# Designing a minibinder for a ribonuclease P protein

The target was the protein component of ribonuclease P from the Parcubacteria group, part of the enzyme that trims precursor transfer RNA. The sequence used may be one domain of it.

Target sequence: MALKKQNRLLGKDFLKNKKNGFWGRGVFLNIKINKNNFPESRFGFIVGLNISKKAVVRNLIKRRLRSIAEKNLPFIKKGFDIIVITRPQIVEKNYKKIEKDVLGALEQLKLLN

The site spanned a sheet and its neighboring loops and helices. It included an aromatic and hydrophobic patch around Trp23, Ile46, Ile83 and Ile85, a stretch of backbone from Val47 to Leu49, and the basic residues Arg25, Lys32, Arg58 and Lys62.

The starting binder had 91 residues and met this site mainly through its first helix, with further contacts from its N-terminal loop and third helix.

Starting binder: DDFEEDFEFDDDDEDDDDTEGLLNIAFEIEFLISEVANGDPSSLKEAISKFIQFVGEFESVESNLSKKWRKFFRSFQISFGKEIIKLLLKQ

Computed backbone of the complex, before any changes:
């Protein structure tokens, strides 16, 4: 299952994302946030070729990240654009380890209710 | 009433493998630069390594990118280069 449209960053929104963000650090990923002017938080997930040359692997990772965000959405503060940038170490990690990493980075950013 | 605008970030529209790969590296560099600013000077060496990777990857795929994305990544390249030099001079 994917996030609703109101909780997704558009490609053109990445073009507008500015250098004034705040960073949360994980082991398998890093998270950048910016305050937005919308009633909802919006998520973008970047899983590039440097993570895996195999599209099936990259798509699996994106689906897991989207699922983690959807599952935890009620506990995440509204009004932020949230970009998850993956690191190669994520490839071999299971859902629960990735989820812990996401939540840990969000906690550093004080985005958890 | 349904909200029928195409605001969705979609693999077909925005997930060009080349663009997403460059975004991944660009944001990694931005993160590493922020780590230097936050008192971790060891991240500068990794930022430089990633910047060299970014320059090479951007050059190899630049002709395949839209004009908007080429301009965007060129701006990142210039900005990252300036910021890295500034950080080196502060050592």
């Amino acid at each position: 299952m994917a996030l609703k449209k109101q909780n997704r960053l558009l490609g053109k929104d990445f073009l507008k994302n500015k250098k004034n963000g705040f960073w949360g650090r994980g082991v398998f990923l890093n998270i950048k946030i910016n305050k937005n002017n919308f009633p909802e938080s919006r998520f973008g997930f970047i899983v590039g070729l440097n993570i895996s040359k195999k599209a099936v692997v990259r798509n699996l990772i994106k689906r897991r990240l989207r699922s983690i965000a959807e599952k935890n959405l009620p506990f995440i503060k509204k009004g932020f654009d949230i970009i998850v940038i993956t690191r190669p170490q994520i490839v071999e990690k299971n859902y629960k380890k990735i989820e812990k990493d996401v939540l840990g980075a969000l906690e550093q950013l004080k985005l958890l209710n | 009433d349904d909200f029928e605008e195409d605001f969705e970030f979609d693999d077909d529209d925005e997930d060009d493998d080349d663009t997403e790969g460059l975004l991944n590296i660009a944001f990694e560099i931005e993160f590493l630069i922020s780590e230097v600013a936050n008192g971790d000077p060891s991240s500068l060496k990794e930022a430089i390594s990633k910047f060299i990777q970014f320059v090479g990857e951007f050059e190899s795929v630049e002709s395949n990118l839209s004009k908007k994305w080429r301009k965007f990544f060129r701006s990142f390249q210039i900005s990252f280069g300036k910021e890295i030099i500034k950080l080196l001079l502060k050592q």

All structures and binding effects here were computed, and none was observed experimentally. Each design was made from, and compared with, the best one so far, called the parent.

## The first helix and the target's sheet

The first design put leucine in place of the binder's Glu8, in the N-terminal loop, and methionine in place of Phe31, in the first helix. It was predicted to bind worse. Position 8 had no lasting contact either way, and methionine met the same target residues as the ring had: Trp23, Arg25 and Asn30. However, the binder moved, and its Asn24 traded a hydrogen bond to the target's Gly48 backbone for one to Asn50. Neither replacement could be blamed alone.

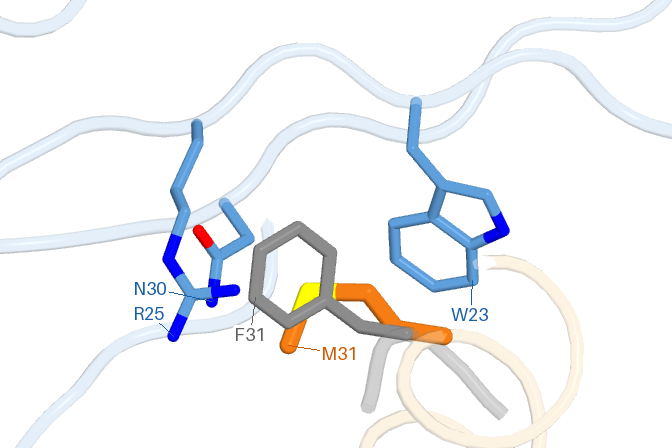
Methionine in place of Phe31 near Trp23, Arg25 and Asn30, with the old side chain gray, the new one orange and target residues blue. Only one of the repeated predictions is pictured each time, with dashes for its possible hydrogen bonds; only those that persist from model to model count as bonds in the text.

Tyrosine in place of Phe27, a turn earlier in the helix, left predicted binding about the same. The ring still lay against the target's Trp23, Lys32, Ile46, Ile83 and Ile85, and also reached Phe14. The patch seemed to accept a hydroxyl without rewarding it.

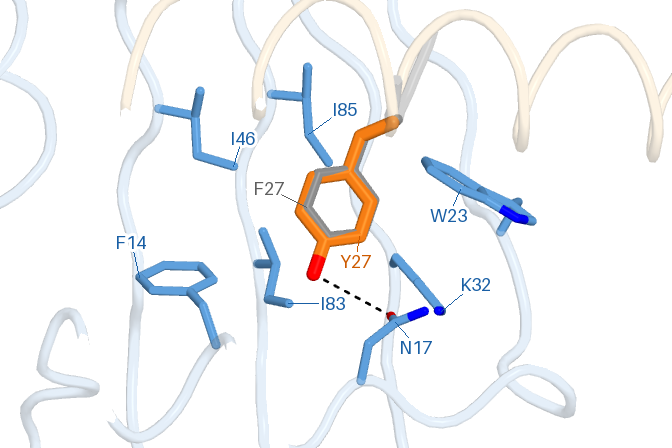
Tyrosine in place of Phe27, with target residues including Phe14, Trp23, Lys32 and Ile83.

With histidine in place of Asn24, another turn back, the design was expected to be a stronger binder. Asparagine had hydrogen-bonded to the backbone of the target's Gly48 and Thr86 and touched Ile46 and Asn50. Histidine kept all this, added a hydrogen bond to Asn50, and extended the packing to Val47, Ile51, Ile85 and Thr86. Its ring probably filled the space better while still supplying polar atoms for the backbone. This design became the parent.

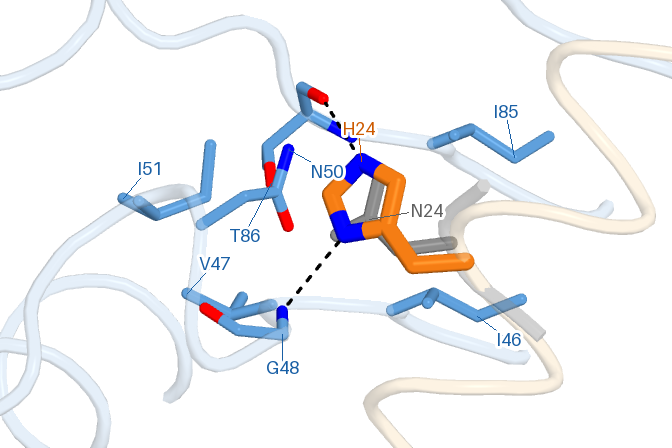
Histidine in place of Asn24, with the target's Ile46, Gly48, Asn50, Ile51 and Thr86.

## The N-terminal loop and the aromatic pair

Alanine in place of the binder's Glu5 made no real difference to predicted binding. This loop glutamate had only grazed the target's Arg8, so there was apparently little to lose when alanine made no lasting contact.

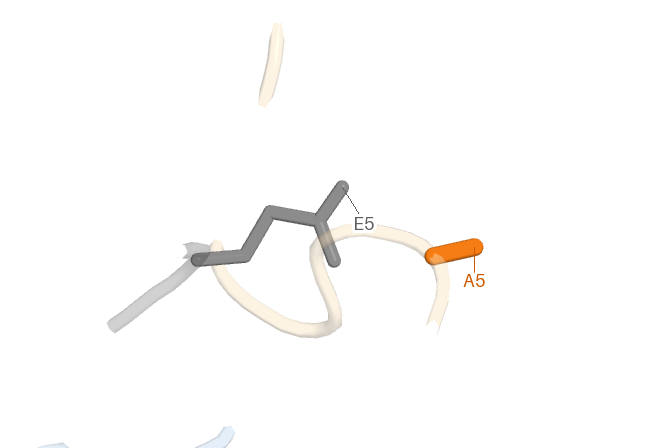
Alanine in place of Glu5, with the old binder overlaid on the new pose and no target residue near enough to draw.

Valine in place of Phe27, together with leucine in place of Phe31, gave a much poorer predicted binder. Both rings had rested against the target's Trp23, and without them the binder could not be placed reliably. Smaller aliphatic side chains may have been unable to cover this broad patch, though the separate cost of each remained unknown.

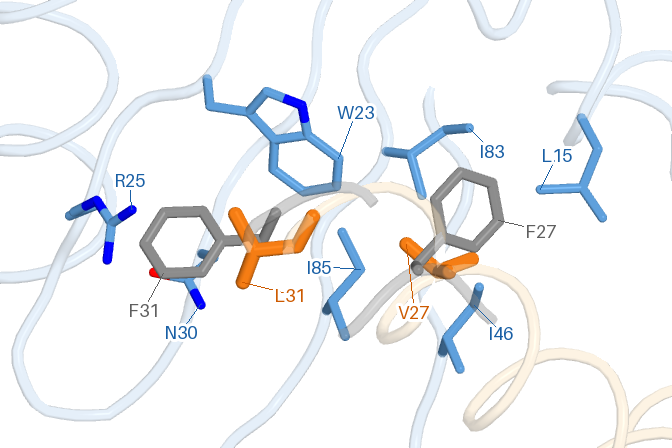
Valine in place of Phe27 and leucine in place of Phe31, with target residues including Trp23, Arg25 and Ile83.

## Along the target's backbone, Val47 to Leu49

The next design had lysine in place of the binder's Phe3, in the loop, and aspartate in place of Glu20, in the first helix. Predicted binding was far weaker. Phe3 had merely brushed the target's Ala2, and lysine found no partner. Asp20 kept the salt bridge to the target's Lys62 but lost glutamate's packing and backbone hydrogen bond at Val47, and the binder shifted. The shorter reach was a plausible cause, although it was not tested alone.

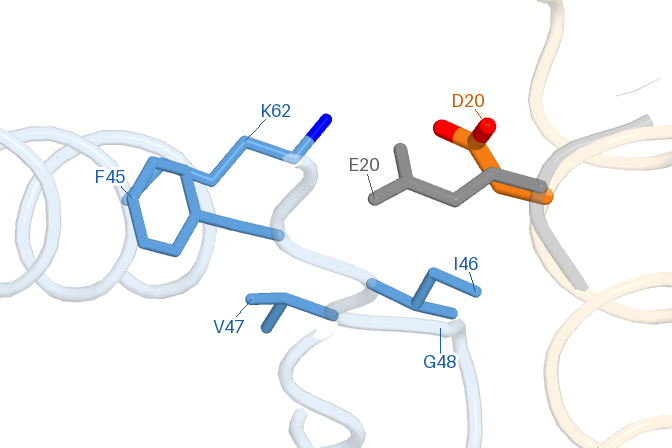
Aspartate in place of Glu20, with the target's Ile46, Val47, Gly48 and Lys62.

Threonine in place of Gly21, in the first helix, came with glutamine in place of Phe76, in the third, and the design was predicted to bind better. Glycine had scarcely reached the target's Gly48, whereas threonine sat against Leu49 and hydrogen-bonded to its backbone. As the binder resettled, its Asp17 also met Leu49. Threonine's methyl and hydroxyl groups offered a likely explanation, but an indirect effect from position 76, which had no lasting target contact, could not be excluded. Both replacements passed into the new parent.

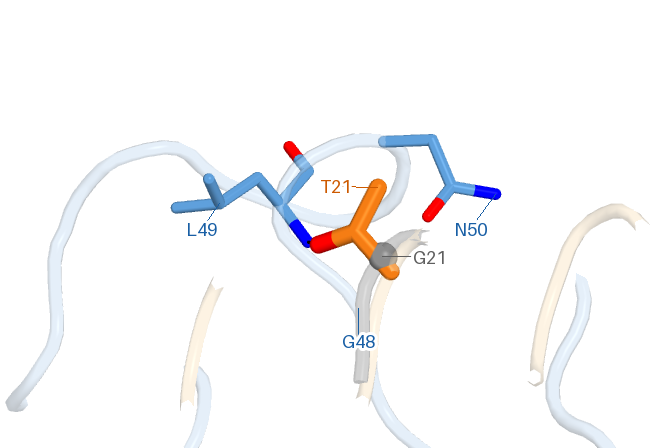
Threonine in place of Gly21, with the target's Gly48, Leu49 and Asn50.

Aspartate in place of the binder's Glu5 was predicted to bind about as well as this parent. The binder moved, but neither acid in the loop held on to the target.

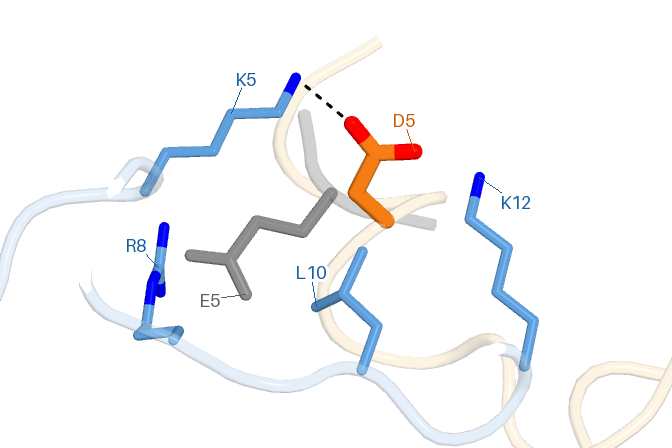
Aspartate in place of Glu5, with the target's Lys5, Arg8, Leu10 and Lys12.

Alanine in place of Glu20, combined with alanine in place of Ser42 in the second helix, was expected to make a weaker binder. Position 42 stayed out of the interface. Ala20 only skimmed the target's Ile46 and Gly48, losing both the Val47 hydrogen bond and the Lys62 salt bridge. The binder shifted, and a new backbone hydrogen bond from its Phe7 to the target's Gly11 apparently did not compensate. Both designs that shortened Glu20 had now lost the Val47 bond, suggesting that reach mattered as well as charge.

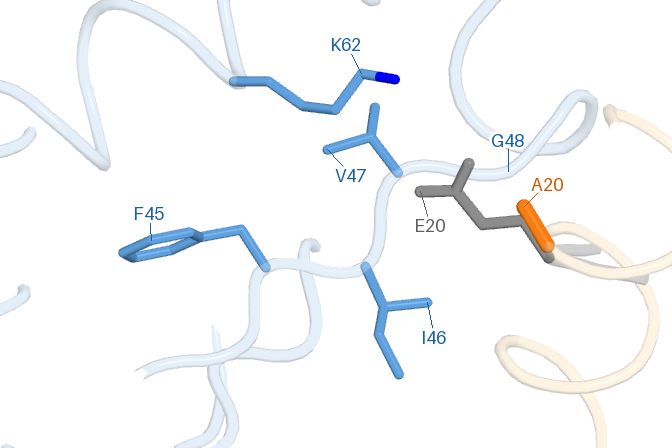
Alanine in place of Glu20, with the target's Ile46, Val47, Gly48 and Lys62.

## Around the target's Arg25, Lys12 and Trp23

With arginine in place of Glu35, farther along the first helix, predicted binding was essentially unchanged. A salt bridge to the target's Arg25 gave way to neighboring positive charges, which would ordinarily be unfavorable. Perhaps this pair was exposed enough for water to screen it.

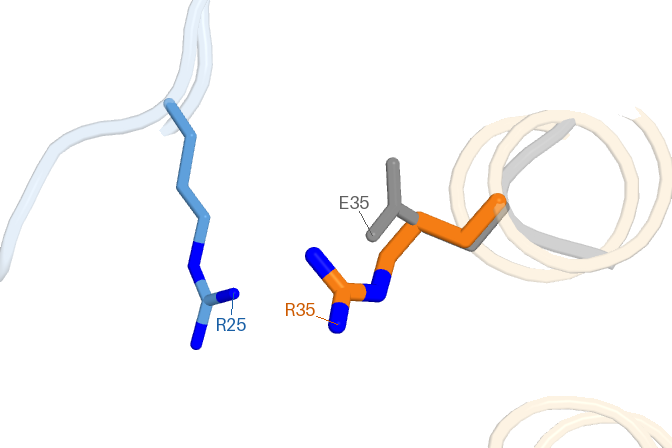
Arginine in place of Glu35, beside the target's Arg25.

Glutamine in place of the binder's Glu4 gave a comparable predicted binder. The previously unengaged loop position now touched the target's Lys12, and the binder's Ser79 hydrogen-bonded to the target's Lys19. These additions brought no evident benefit.

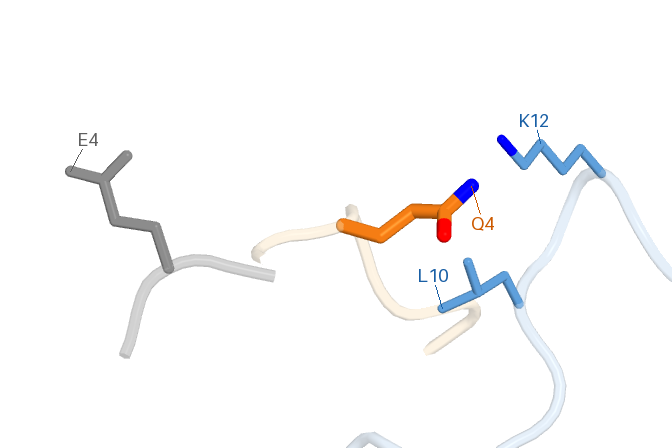
Glutamine in place of Glu4, near the target's Leu10 and Lys12, with the old binder overlaid on the new pose.

Methionine in place of Phe31, this time with phenylalanine in place of Glu35, was predicted to bind much like the parent. Methionine kept contact with the target's Trp23 and Asn30 but not Arg25, which now lay against Phe35 instead of forming a salt bridge. The new ring may have made up for the old one, or methionine may simply have been adequate here.

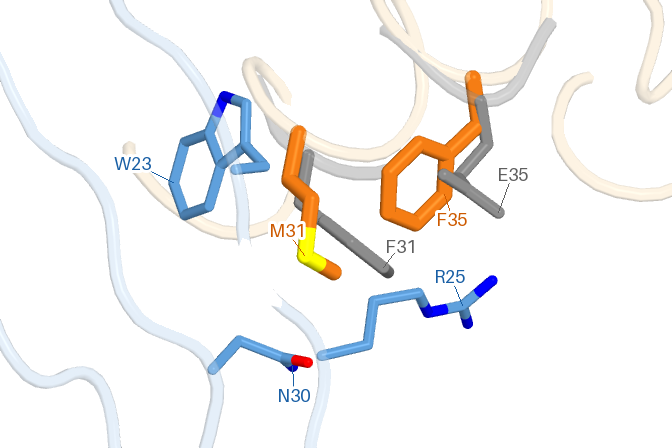
Methionine in place of Phe31 and phenylalanine in place of Glu35, with the target's Trp23, Arg25 and Asn30.

Tyrosine in place of Phe27, now on the parent carrying His24, Thr21 and Gln76, again left predicted binding level. It lost touch with the target's Asn17 and Ile46 but retained Phe14, Trp23, Lys32, Ile83 and Ile85. Either ring seemed to cover enough of the patch.

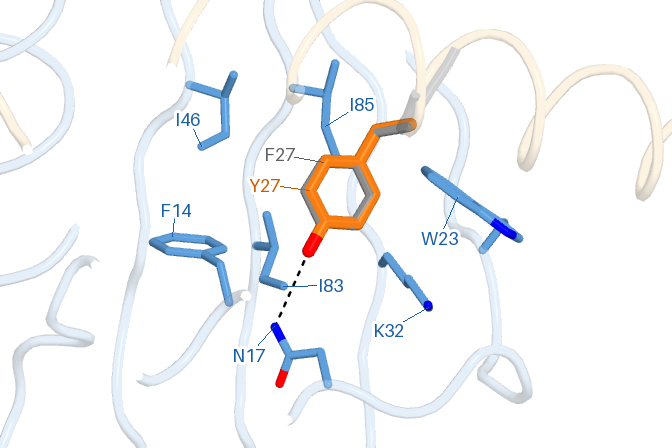
Tyrosine in place of Phe27, with target residues including Asn17, Trp23, Ile46 and Ile85.

Lysine in place of Phe31, with methionine in place of Phe72 in the third helix, was predicted to bind far worse. Lysine still touched the target's Trp23 and Asn30 but brought a positive charge near Arg25. Position 72 left the target's Leu15 for Lys12, and as the binder moved, its Trp69 lost Leu15 and its Thr21 lost packing against Leu49. Charge may have been harder to accommodate at position 31 than at 35, but the disturbed third helix could equally have been responsible.

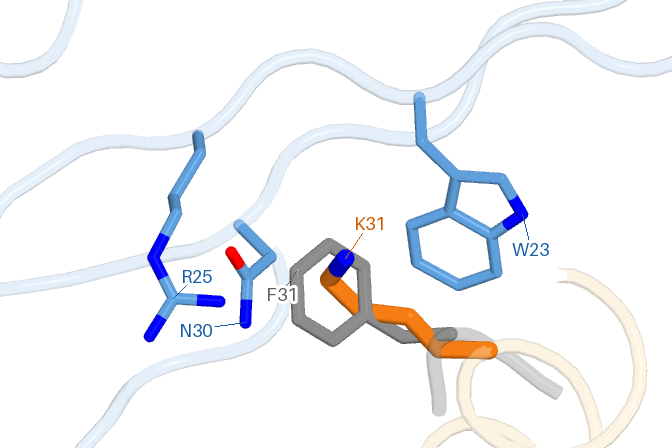
Lysine in place of Phe31, with the target's Trp23, Arg25 and Asn30.

## The margins of the interface

Asparagine in place of Ser34, in the first helix, gave neither a better nor a poorer predicted binder. It made fuller contact with the target's Trp23 than serine's glancing touch, but a small polar group probably gained little from that aromatic surface.

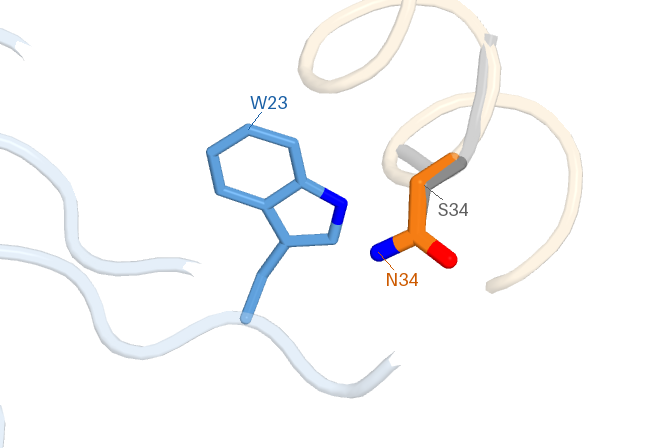
Asparagine in place of Ser34, beside the target's Trp23.

Predicted binding also held steady with methionine in place of Glu28, in the same helix. Glutamate had just reached the target's Asn50, and methionine only brushed Asn50 and Ile85, likely burying too little surface to matter.

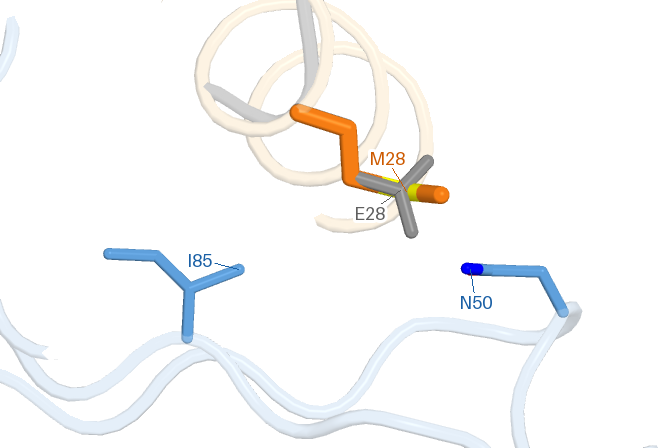
Methionine in place of Glu28, with the target's Asn50 and Ile85.

Proline in place of Ser66, in a loop before the binder's third helix, was expected to bind similarly to the parent. Neither residue engaged the target, and the loop appeared to tolerate a stiffer backbone.

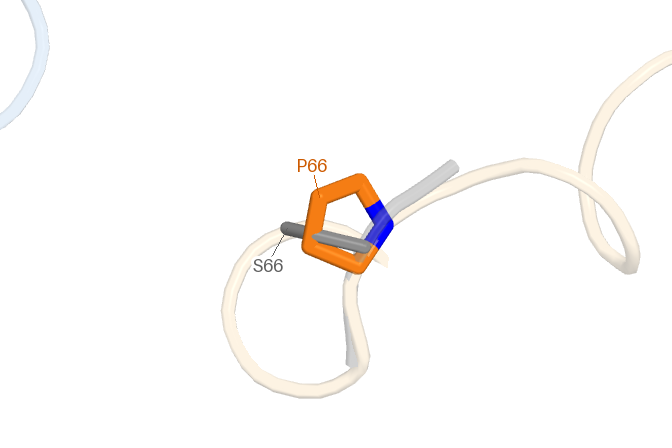
Proline in place of Ser66, with no target residue near enough to draw.

Combining aspartate in place of Glu5 with tyrosine in place of Phe27 produced no clear change in predicted binding. The loop position stayed free, while the ring kept its target neighbors apart from Asn17. Each replacement had been neutral alone, and pairing them added nothing.

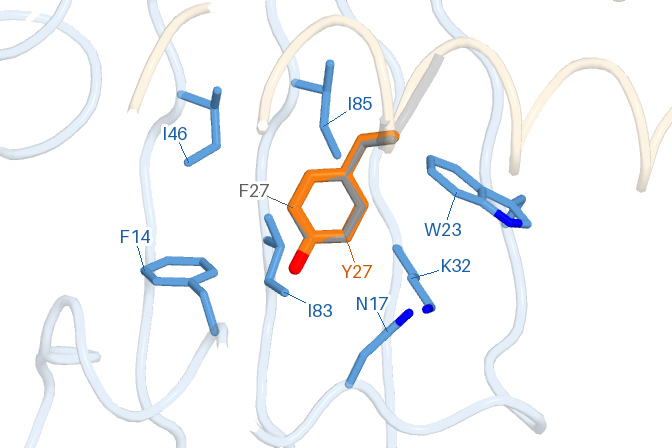
Tyrosine in place of Phe27, with target residues including Phe14, Asn17, Trp23 and Ile46.

Aspartate in place of Glu5, paired with arginine in place of Glu35, was an equivalent predicted binder too. Asp5 had no lasting partner, and Arg35 again sat near the target's Arg25, further suggesting that the original salt bridge was dispensable.

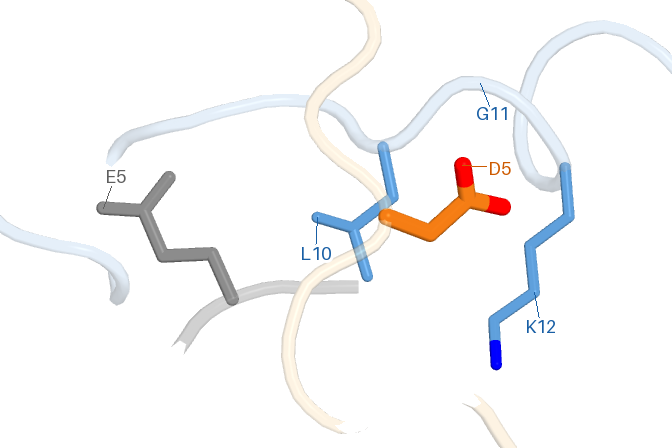
Aspartate in place of Glu5, near the target's Leu10, Gly11 and Lys12, with the old binder overlaid on the new pose.

## What this target wants from a binder

The best design carried threonine in place of Gly21, histidine in place of Asn24 and glutamine in place of Phe76. It was predicted to bind far better than the starting binder, with a confidently modelled interface.

Final binder: DDFEEDFEFDDDDEDDDDTETLLHIAFEIEFLISEVANGDPSSLKEAISKFIQFVGEFESVESNLSKKWRKFFRSQQISFGKEIIKLLLKQ

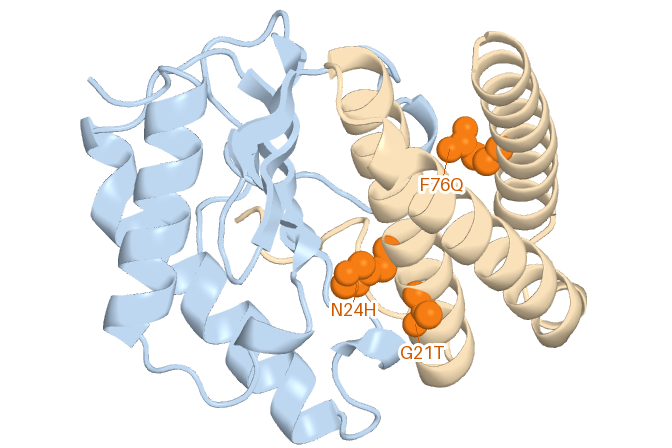
The final complex, with the target pale blue, the binder pale orange and side chains that differ from the start as orange spheres.

The predictions favored a first helix that combined packing with hydrogen bonds to the target's backbone. Histidine at binder position 24, reaching the target's Gly48 and Thr86, was the only replacement shown to help alone. Glutamate at 20 spanned the target's Val47 and Lys62, and threonine at 21 suited Leu49, though evidence for both came from paired replacements.

Over the target's Trp23 patch, the predictions favored an aromatic ring at binder position 27, either phenylalanine or tyrosine, and a large nonpolar side chain at 31, most reliably phenylalanine. The best design also kept the binder's Trp69 and Phe72 against the target's Leu15, and salt bridges from Asp17 to the target's Arg58 and from Glu30 to its Lys32, none of them tested alone.

Binder positions 4, 5, 28, 34, 35 and 66 tolerated the replacements tried but offered no predicted gain. The changes to avoid, judging by the poorer predicted binders, were shortening Glu20, swapping both rings at 27 and 31 for smaller aliphatic side chains, and putting lysine at 31 while giving up Phe72.